Side-chain swaps in a minibinder against a lactococcin 972 family bacteriocin

The target is a lactococcin 972 family bacteriocin from the Terrabacteria group.

Target sequence: MKKQSLKKWAVLGLVTLGLTTSGTAFAASQTVYYRGTPVYWEHGRTAGVWSYSKVQSHIYQHCTTANGVWSGWKGRGTLAVANTWIAPRTHATAYWNCR

Starting binder sequence: SEEMREMRRIERQIIALMERMMRRVGTPAAKRVGNLIMARAERELGPRAEDPLTLLKTILKYTRQAAAIVEAEGAEAAEAFLRQ

In silico complex, binder last:
């Protein structure tokens, strides 16, 4: 699995004194678990206005939704991405799922 | 770091321009313009869009151009520009 830009984005996200809502440079990333297997999940805002979510499982089909925009189901190892513009004060939402 | 400070400055400018556009043309039109800005930047950059500073600079460029067109000619003109 390639960790495309994860380290750079994750490092920037750790500068977090309530400023993580400020945009692209400050993404949150984490490993979540589905049936005991790891699932990569990164979500946040790009430039304070675009909501995005990226999800990848190497074991299960997976998908993601950002503010009502759905990635569709992706096969194992394919990165699922959802992205949409939201108003600056609209709450960014992100969901993941596996099957 | 200096890179992070620059990215925050760019982000603030993008937000300010998007808020101005939203006030001028309403949220639905601003959303259409905003999604076209991201698509245009990604089309120009390809894999380089993975670099946060590069992406933010390109987004700022198109946001400035779109905002100017919105002011002069309205949202539909900005959308047409961004689709090129």
């Amino acid at each position: 699995m390639k960790k495309q830009s994860l380290k750079k984005w994750a490092v920037l996200g750790l500068v977090t004194l309530g400023l993580t809502t400020s945009g692209t440079a400050f993404a949150a990333s984490q490993t979540v678990y589905y049936r005991g297997t790891p699932v990569y999940w990164e979500h946040g805002r790009t430039a304070g206005v675009w909501s995005y979510s990226k999800v990848q499982s190497h074991i299960y089909q997976h998908c993601t939704t950002a503010n009502g925009v759905w990635s569709g189901w992706k096969g194992r190892g394919t990165l699922a991405v959802a992205n949409t513009w939201i108003a600056p004060r609209t709450h960014a939402t992100a969901y993941w799922n596996c099957r | 770091s200096e890179e992070m400070r620059e990215m925050r400055r760019i982000e603030r400018q993008i937000i300010a321009l998007m808020e101005r556009m939203m006030r001028r043309v309403g949220t639905p039109a601003a959303k259409r313009v905003g999604n076209l800005i991201m698509a245009r930047a990604e089309r120009e950059l390809g894999p380089r869009a993975e670099d946060p500073l590069t992406l933010l600079k390109t987004i700022l460029k198109y946001t400035r151009q779109a905002a100017a067109i919105v002011e002069a000619e309205g949202a539909e003109a900005a959308e047409a520009f961004l689709r090129q």

All structures and binding outcomes here are computed predictions, and none has been measured.

Trial 1. The starting design, as the first incumbent, receives M22V/K31L. Its Met22, in helix 1, grazes target Trp85, Ala87 and Pro88, while its Lys31, in helix 2, lies against Trp85 and hydrogen-bonds to that residue's backbone. Predicted binding is far weaker, and the pair is dropped. The variant cannot be placed reliably on the target. Leucine has no side-chain donor and valine has less reach than methionine, so either swap could be responsible.

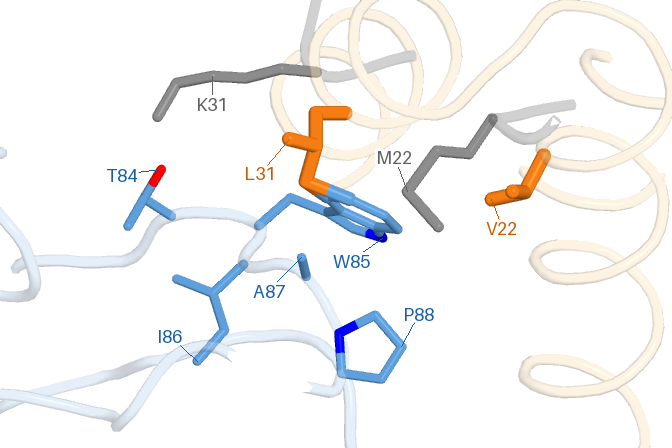
M22V/K31L near target Trp85, Ala87 and Pro88, with old side chains in gray, new ones in orange and target residues in blue. Throughout, dashed lines are the polar contacts of just the one model drawn; some don't hold up in repeat predictions, and the text doesn't count them.

Trial 2. P52W replaces a proline in binder helix 3 that has no steady contact with the target. The variant ranks worse and is set aside. The tryptophan reaches target Thr46, but binder Lys31 loses its hydrogen bond to the backbone of target Trp85. The added contact apparently fails to repay what the bulky ring disturbs elsewhere.

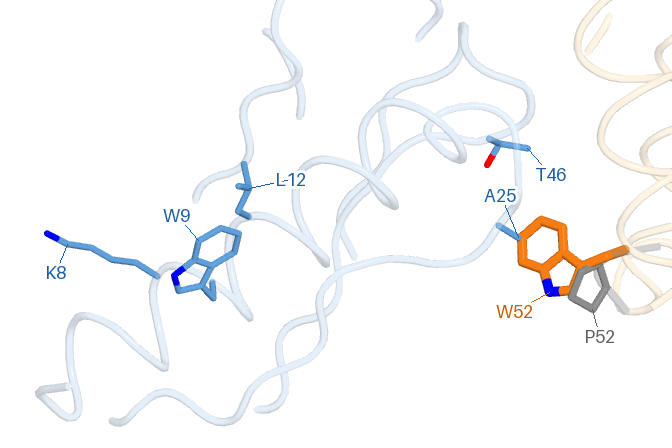
P52W with target Lys8, Trp9 and Thr46.

Trial 3. E11I alters a glutamate in binder helix 1 that hydrogen-bonds to the backbones of target Gly23 and Gly48 and rests against Gly23 and Ala47. The swap is predicted to be very harmful, so Glu11 stays. No dependable binding arrangement emerges. A carboxylate can accept hydrogen bonds from exposed loop amides, which isoleucine would probably leave unsatisfied.

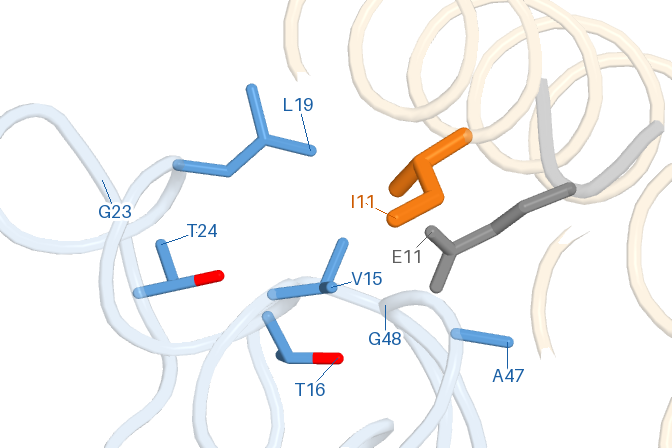
E11I beside target Gly23, Ala47 and Gly48.

Trial 4. E11L puts leucine in place of the same glutamate, the partner of target Gly23, Ala47 and Gly48. This is a far poorer predicted binder, and the incumbent stands. Its position on the target is again uncertain. Leucine suits a helix better than isoleucine does, so the shared result points to the missing polar group more than to side-chain shape.

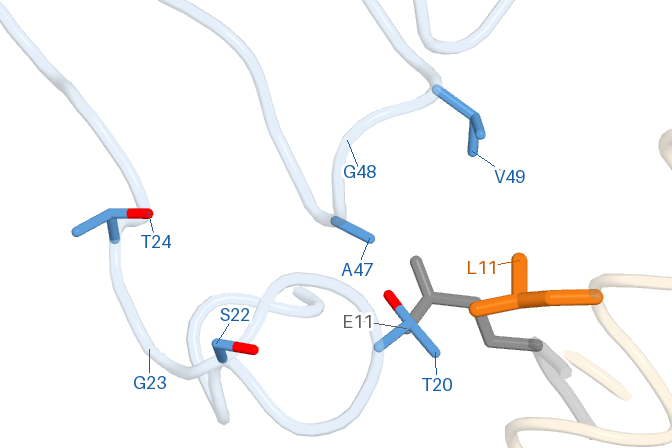
E11L among target Gly23, Thr24, Ala47 and Gly48.

Trial 5. E50D shortens an acidic residue in a binder loop, one without a regular partner on the target. The ranking is essentially unchanged, and the swap is not kept. The aspartate only brushes target Lys8 and Trp9. Keeping the same charge at the edge of the interface presumably changes little.

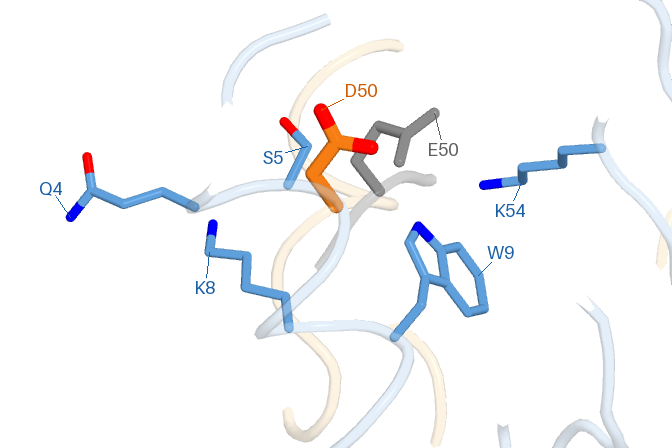
E50D near target Lys8 and Trp9.

Trial 6. A30T enlarges an alanine in binder helix 2 that sits against target Trp85. Predicted binding is far stronger, and this variant becomes the incumbent. Threonine keeps the Trp85 contact, while binder Met18 gains contact with target Trp50 and binder Met22 settles against Trp85. A modest increase in bulk may improve the fit around the indole ring and help neighboring side chains engage.

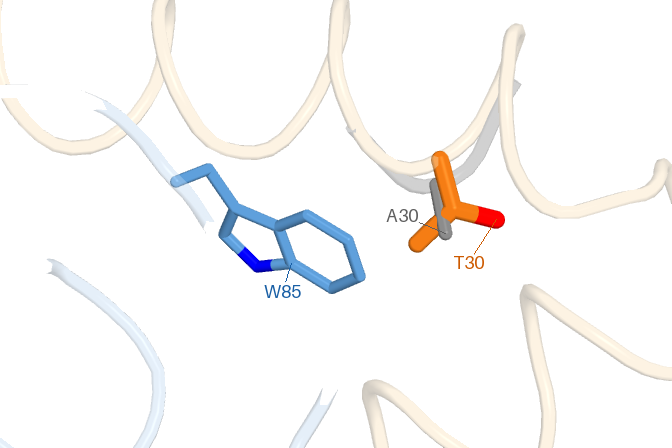
A30T beside target Trp85.

Trial 7. R8Q removes a positive charge from binder helix 1, where Arg8 makes no lasting target contact. The swap is predicted to be harmless but brings no gain, so arginine remains. Glutamine finds no steady partner either, which suggests that this position contributes little to recognition.

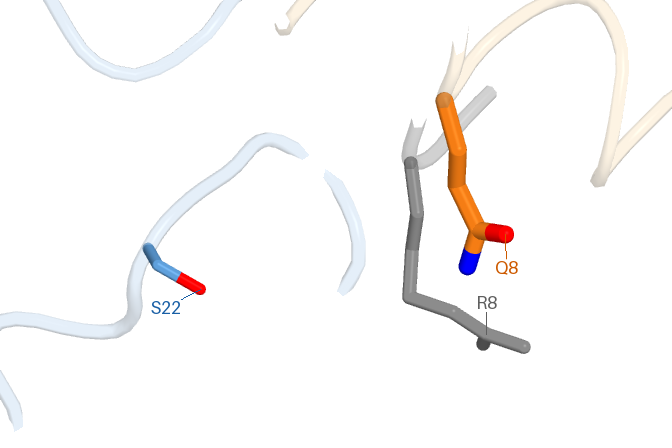
R8Q with target Ser22.

Trial 8. N35V/E42Y changes binder helix 2, where Asn35 hydrogen-bonds to the backbone of target Trp85 and Glu42 skims target Asn83. The pair ranks far worse and is discarded. The binder shifts, leaving its Val35 in marginal contact with target Trp50 and Trp85 and its Tyr42 without a steady partner. Binder Lys31 also loses its bond to the Trp85 backbone. Lost polar anchoring is a plausible cause, though the effects of the two swaps cannot be separated.

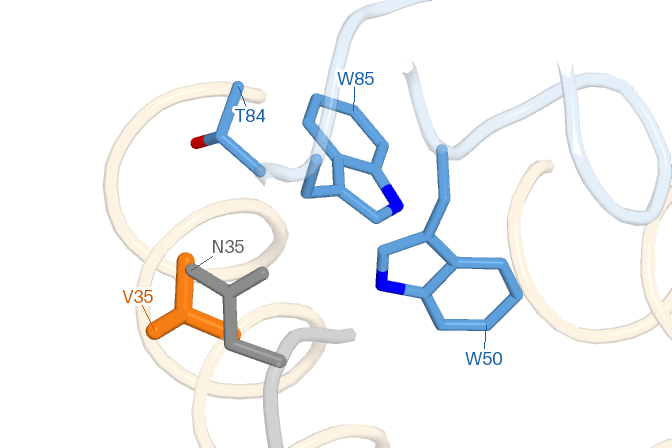
The N35V swap with target Trp50, Thr84 and Trp85.

Trial 9. T30F introduces an aromatic ring where binder Thr30 meets target Trp85. The variant is predicted to bind far more weakly, and threonine is retained. The prediction yields no trustworthy complex. A space that accommodates alanine or threonine may simply be too small for phenylalanine.

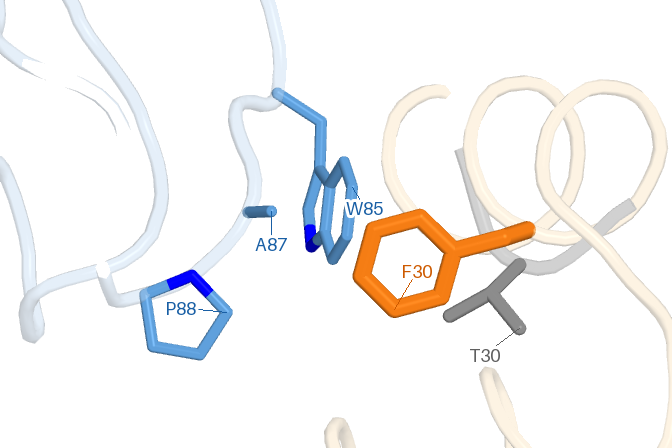
T30F, laid onto the earlier design's pose, near target Trp85, Ala87 and Pro88.

Trial 10. M18L exchanges one hydrophobic residue for another in binder helix 1, where Met18 touches target Val49, Trp50 and Trp85. Predicted binding is much weaker, leaving the incumbent in place. Leucine still meets both tryptophans but loses Val49, the binder moves, and its Met22 comes away from Trp85. The shorter, branched side chain seems unable to span this surface as methionine does.

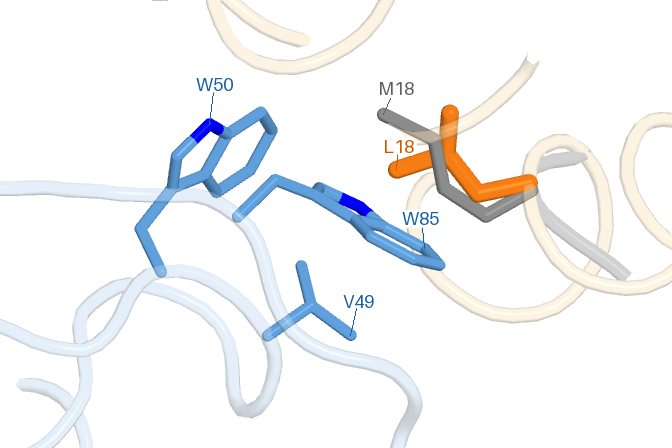
M18L with target Val49, Trp50 and Trp85, the old binder laid onto the new pose.

Trial 11. M22W places an indole where binder Met22 contacts target Trp85 and Pro88. The result is a poorer predicted binder, which is not carried forward. Tryptophan keeps both partners, and binder Asn35 gains a hydrogen bond to target Thr84, but binder Lys31 loses its bonds to Thr84 and the Trp85 backbone. The larger ring probably unsettles the nearby polar contacts.

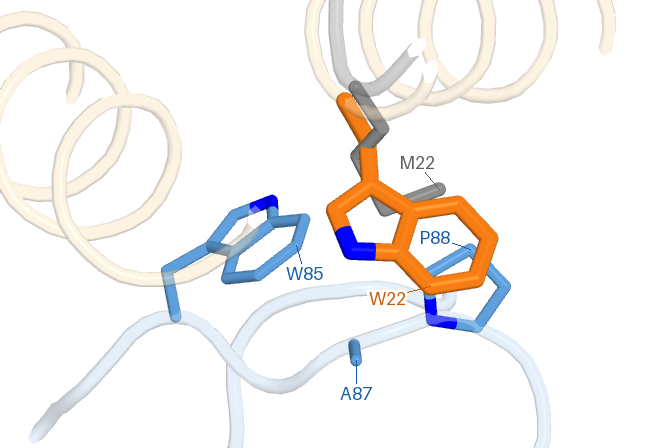
M22W near target Trp85 and Pro88, the old binder superimposed on the new pose.

Trial 12. N35F, made alone, replaces the binder asparagine that bonds to the backbone of target Trp85. It is predicted to be very harmful and is rejected. No convincing placement of the binder results. Phenylalanine, like valine in trial 8, cannot supply the side-chain hydrogen bond, which supports a role for the amide, although crowding may also contribute.

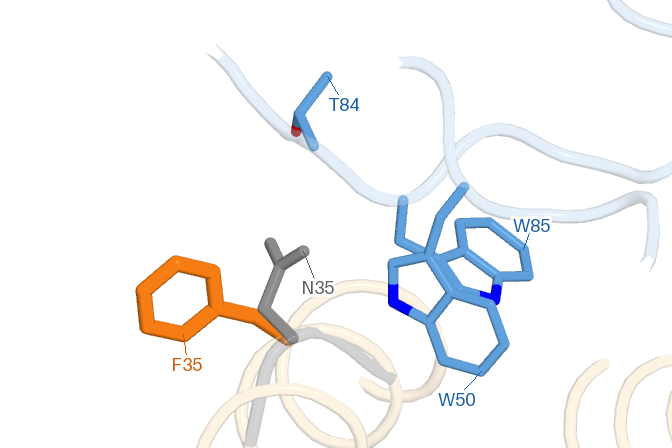
N35F, laid onto the earlier design's pose, with target Trp50, Thr84 and Trp85.

Trial 13. T30N substitutes another small polar residue for the binder threonine lying against target Trp85. This variant ranks far worse, so Thr30 stays. Its binding geometry is unresolved, and contacts cannot explain the result. Taken with alanine and phenylalanine, it suggests that threonine's compact, branched shape and methyl group matter more than polarity alone.

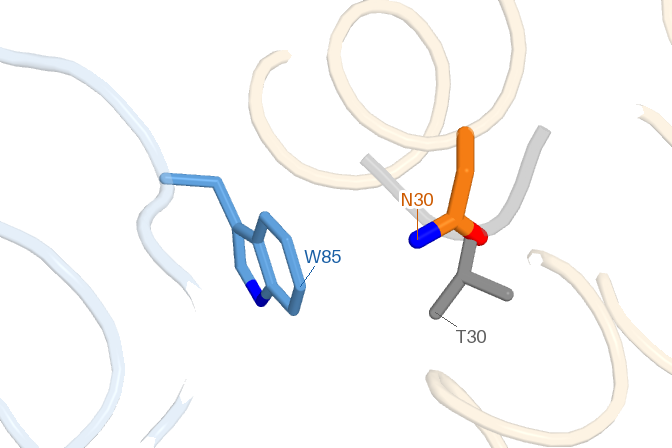
T30N next to target Trp85.

Trial 14. M18F brings a ring to the binder position that touches target Val49, Trp50 and Trp85. The variant is predicted to bind more tightly and becomes the incumbent, carrying Thr30 with it. Phenylalanine retains all of these partners, although binder Ile14 loses contact with Trp50. Its broad face probably suits the tryptophans while preserving the reach to Val49 that leucine lacks.

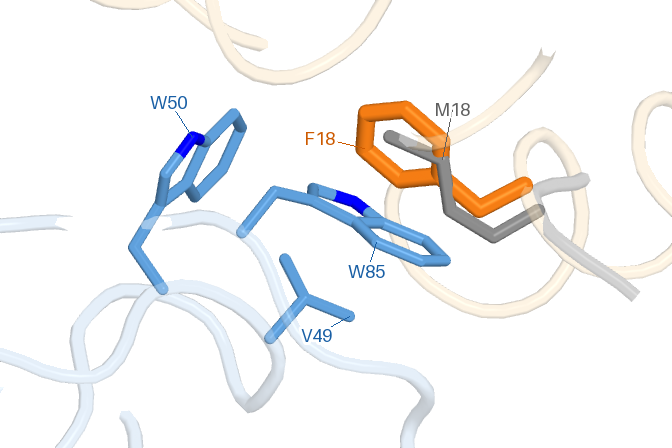
M18F among target Val49, Trp50 and Trp85.

Trial 15. F18I/M38F changes both binder Phe18, which contacts target Val49, Trp50 and Trp85, and Met38 of binder helix 2, which contacts target Thr46 and Trp50. Predicted binding is far weaker, and the pair is not adopted. Ile18 holds only Trp85, whereas Phe38 keeps its partners and adds target Asn83. Elsewhere, binder Ile14 regains Trp50, binder Thr27 meets Trp85, and binder Ile15 trades target Pro88 for Ala47. The reduced coverage at position 18 recalls trial 10 and is a likely cause, but neither swap is tested alone.

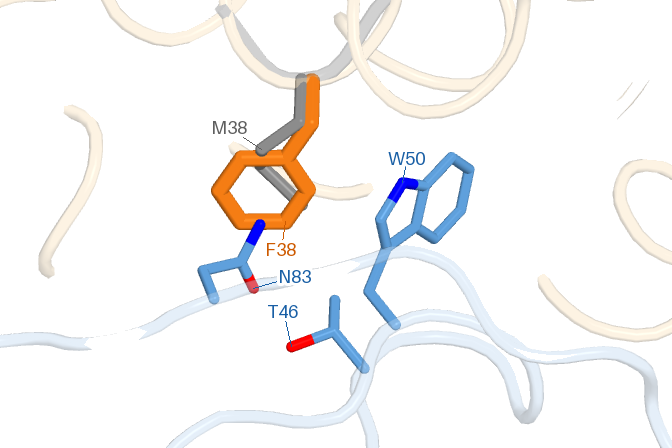
The M38F swap with target Thr46, Trp50 and Asn83, the old binder laid onto the new pose.

Trial 16. A67L adds bulk in binder helix 3, at an alanine with no steady target contact. Predicted binding is about the same, and the incumbent is unchanged. Leucine also stays clear of the target, so the position is presumably too remote for this swap to matter.

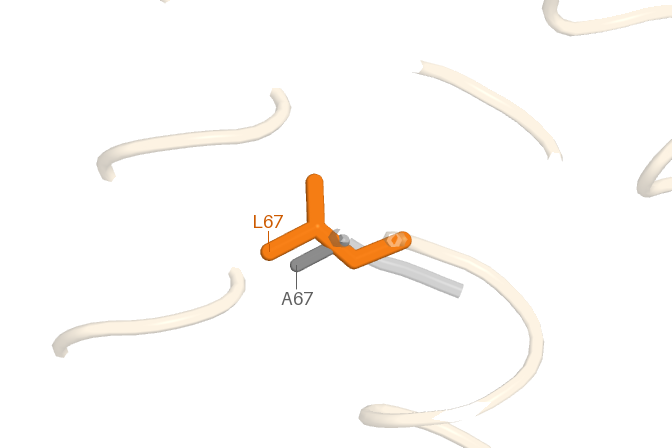
A67L, with no target residue close enough to be drawn.

Trial 17. M38F/I59L alters binder Met38, which lies against target Thr46 and Trp50, and Ile59 of binder helix 3, which also touches Trp50. The pair ranks better, and both swaps enter the incumbent. Phe38 keeps Thr46 and Trp50 and extends to target Asn83, Leu59 stays on Trp50, and binder Ile14 returns to it. Together the swaps may enclose that tryptophan more snugly, though neither earns separate credit. Phe38 is evidently acceptable alongside Phe18, which strengthens the suspicion against F18I in trial 15.

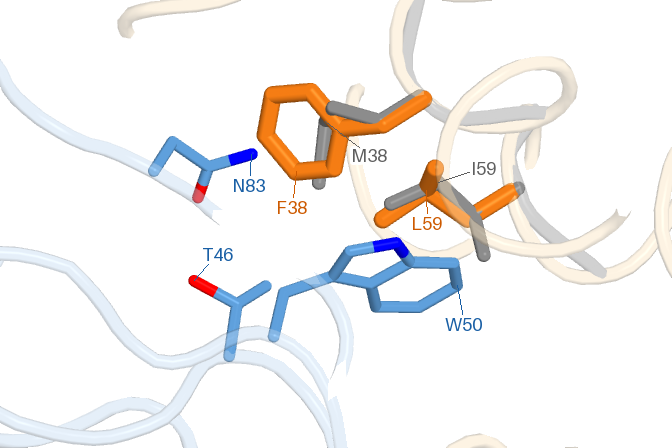
M38F/I59L with target Thr46, Trp50 and Asn83, the old binder superimposed on the new pose.

Trial 18. N35L puts a hydrocarbon side chain of similar size in place of binder Asn35, a hydrogen-bond partner of the target Trp85 backbone. The swap is predicted to be harmful, and asparagine is kept. Leucine rests against target Thr84 and Trp85, and binder Met4 picks up target Leu14. However, the asparagine's bond is gone, as are those from binder Lys31 to Thr84 and the Trp85 backbone. Nonpolar contact appears to be an inadequate substitute for these bonds.

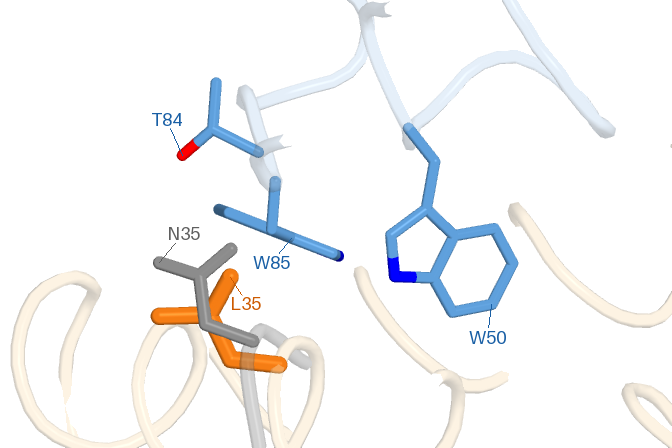
N35L beside target Trp50, Thr84 and Trp85.

The best design overall is that of trial 17, which carries M18F/A30T/M38F/I59L. It ranks far better than the starting design, and its interface is predicted with confidence.

Final binder sequence: SEEMREMRRIERQIIALFERMMRRVGTPATKRVGNLIFARAERELGPRAEDPLTLLKTLLKYTRQAAAIVEAEGAEAAEAFLRQ

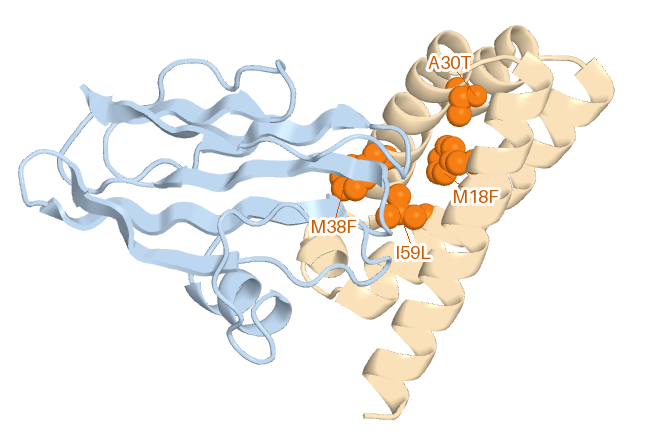
The whole final complex, with the target in pale blue, the binder in pale orange and side chains that differ from the start as orange spheres.

The predictions favor a binder that fits closely around target Trp50 and Trp85. Binder position 18 touches both and does best with phenylalanine, which also reaches target Val49. Position 30 prefers a compact threonine against Trp85, with a flexible methionine nearby at 22. Around Trp50, binder Phe38 and Leu59 are favored as a pair, accompanied by Ile14, Ile37 and a backbone hydrogen bond from Gly34.

They also favor polar side chains where the target offers its backbone. Binder Lys31 and Asn35 both bond to the main chain of target Trp85, and loss of the Lys31 bond recurs among poorer predicted binders. Glutamate is strongly preferred to isoleucine or leucine at binder position 11, although its initial hydrogen bonds are not evident in the final complex, where it rests against target Ala47.

The changes to avoid, on this computed evidence, are hydrophobic replacements at binder positions 11 and 35, branched aliphatic residues at 18, phenylalanine or asparagine at 30, and tryptophan at 22 or 52. The swaps tried at 8, 50 and 67 make little difference. Predicted binding is strongest when the fit around the target's Trp50 and Trp85 improves and the neighboring hydrogen bonds stay intact.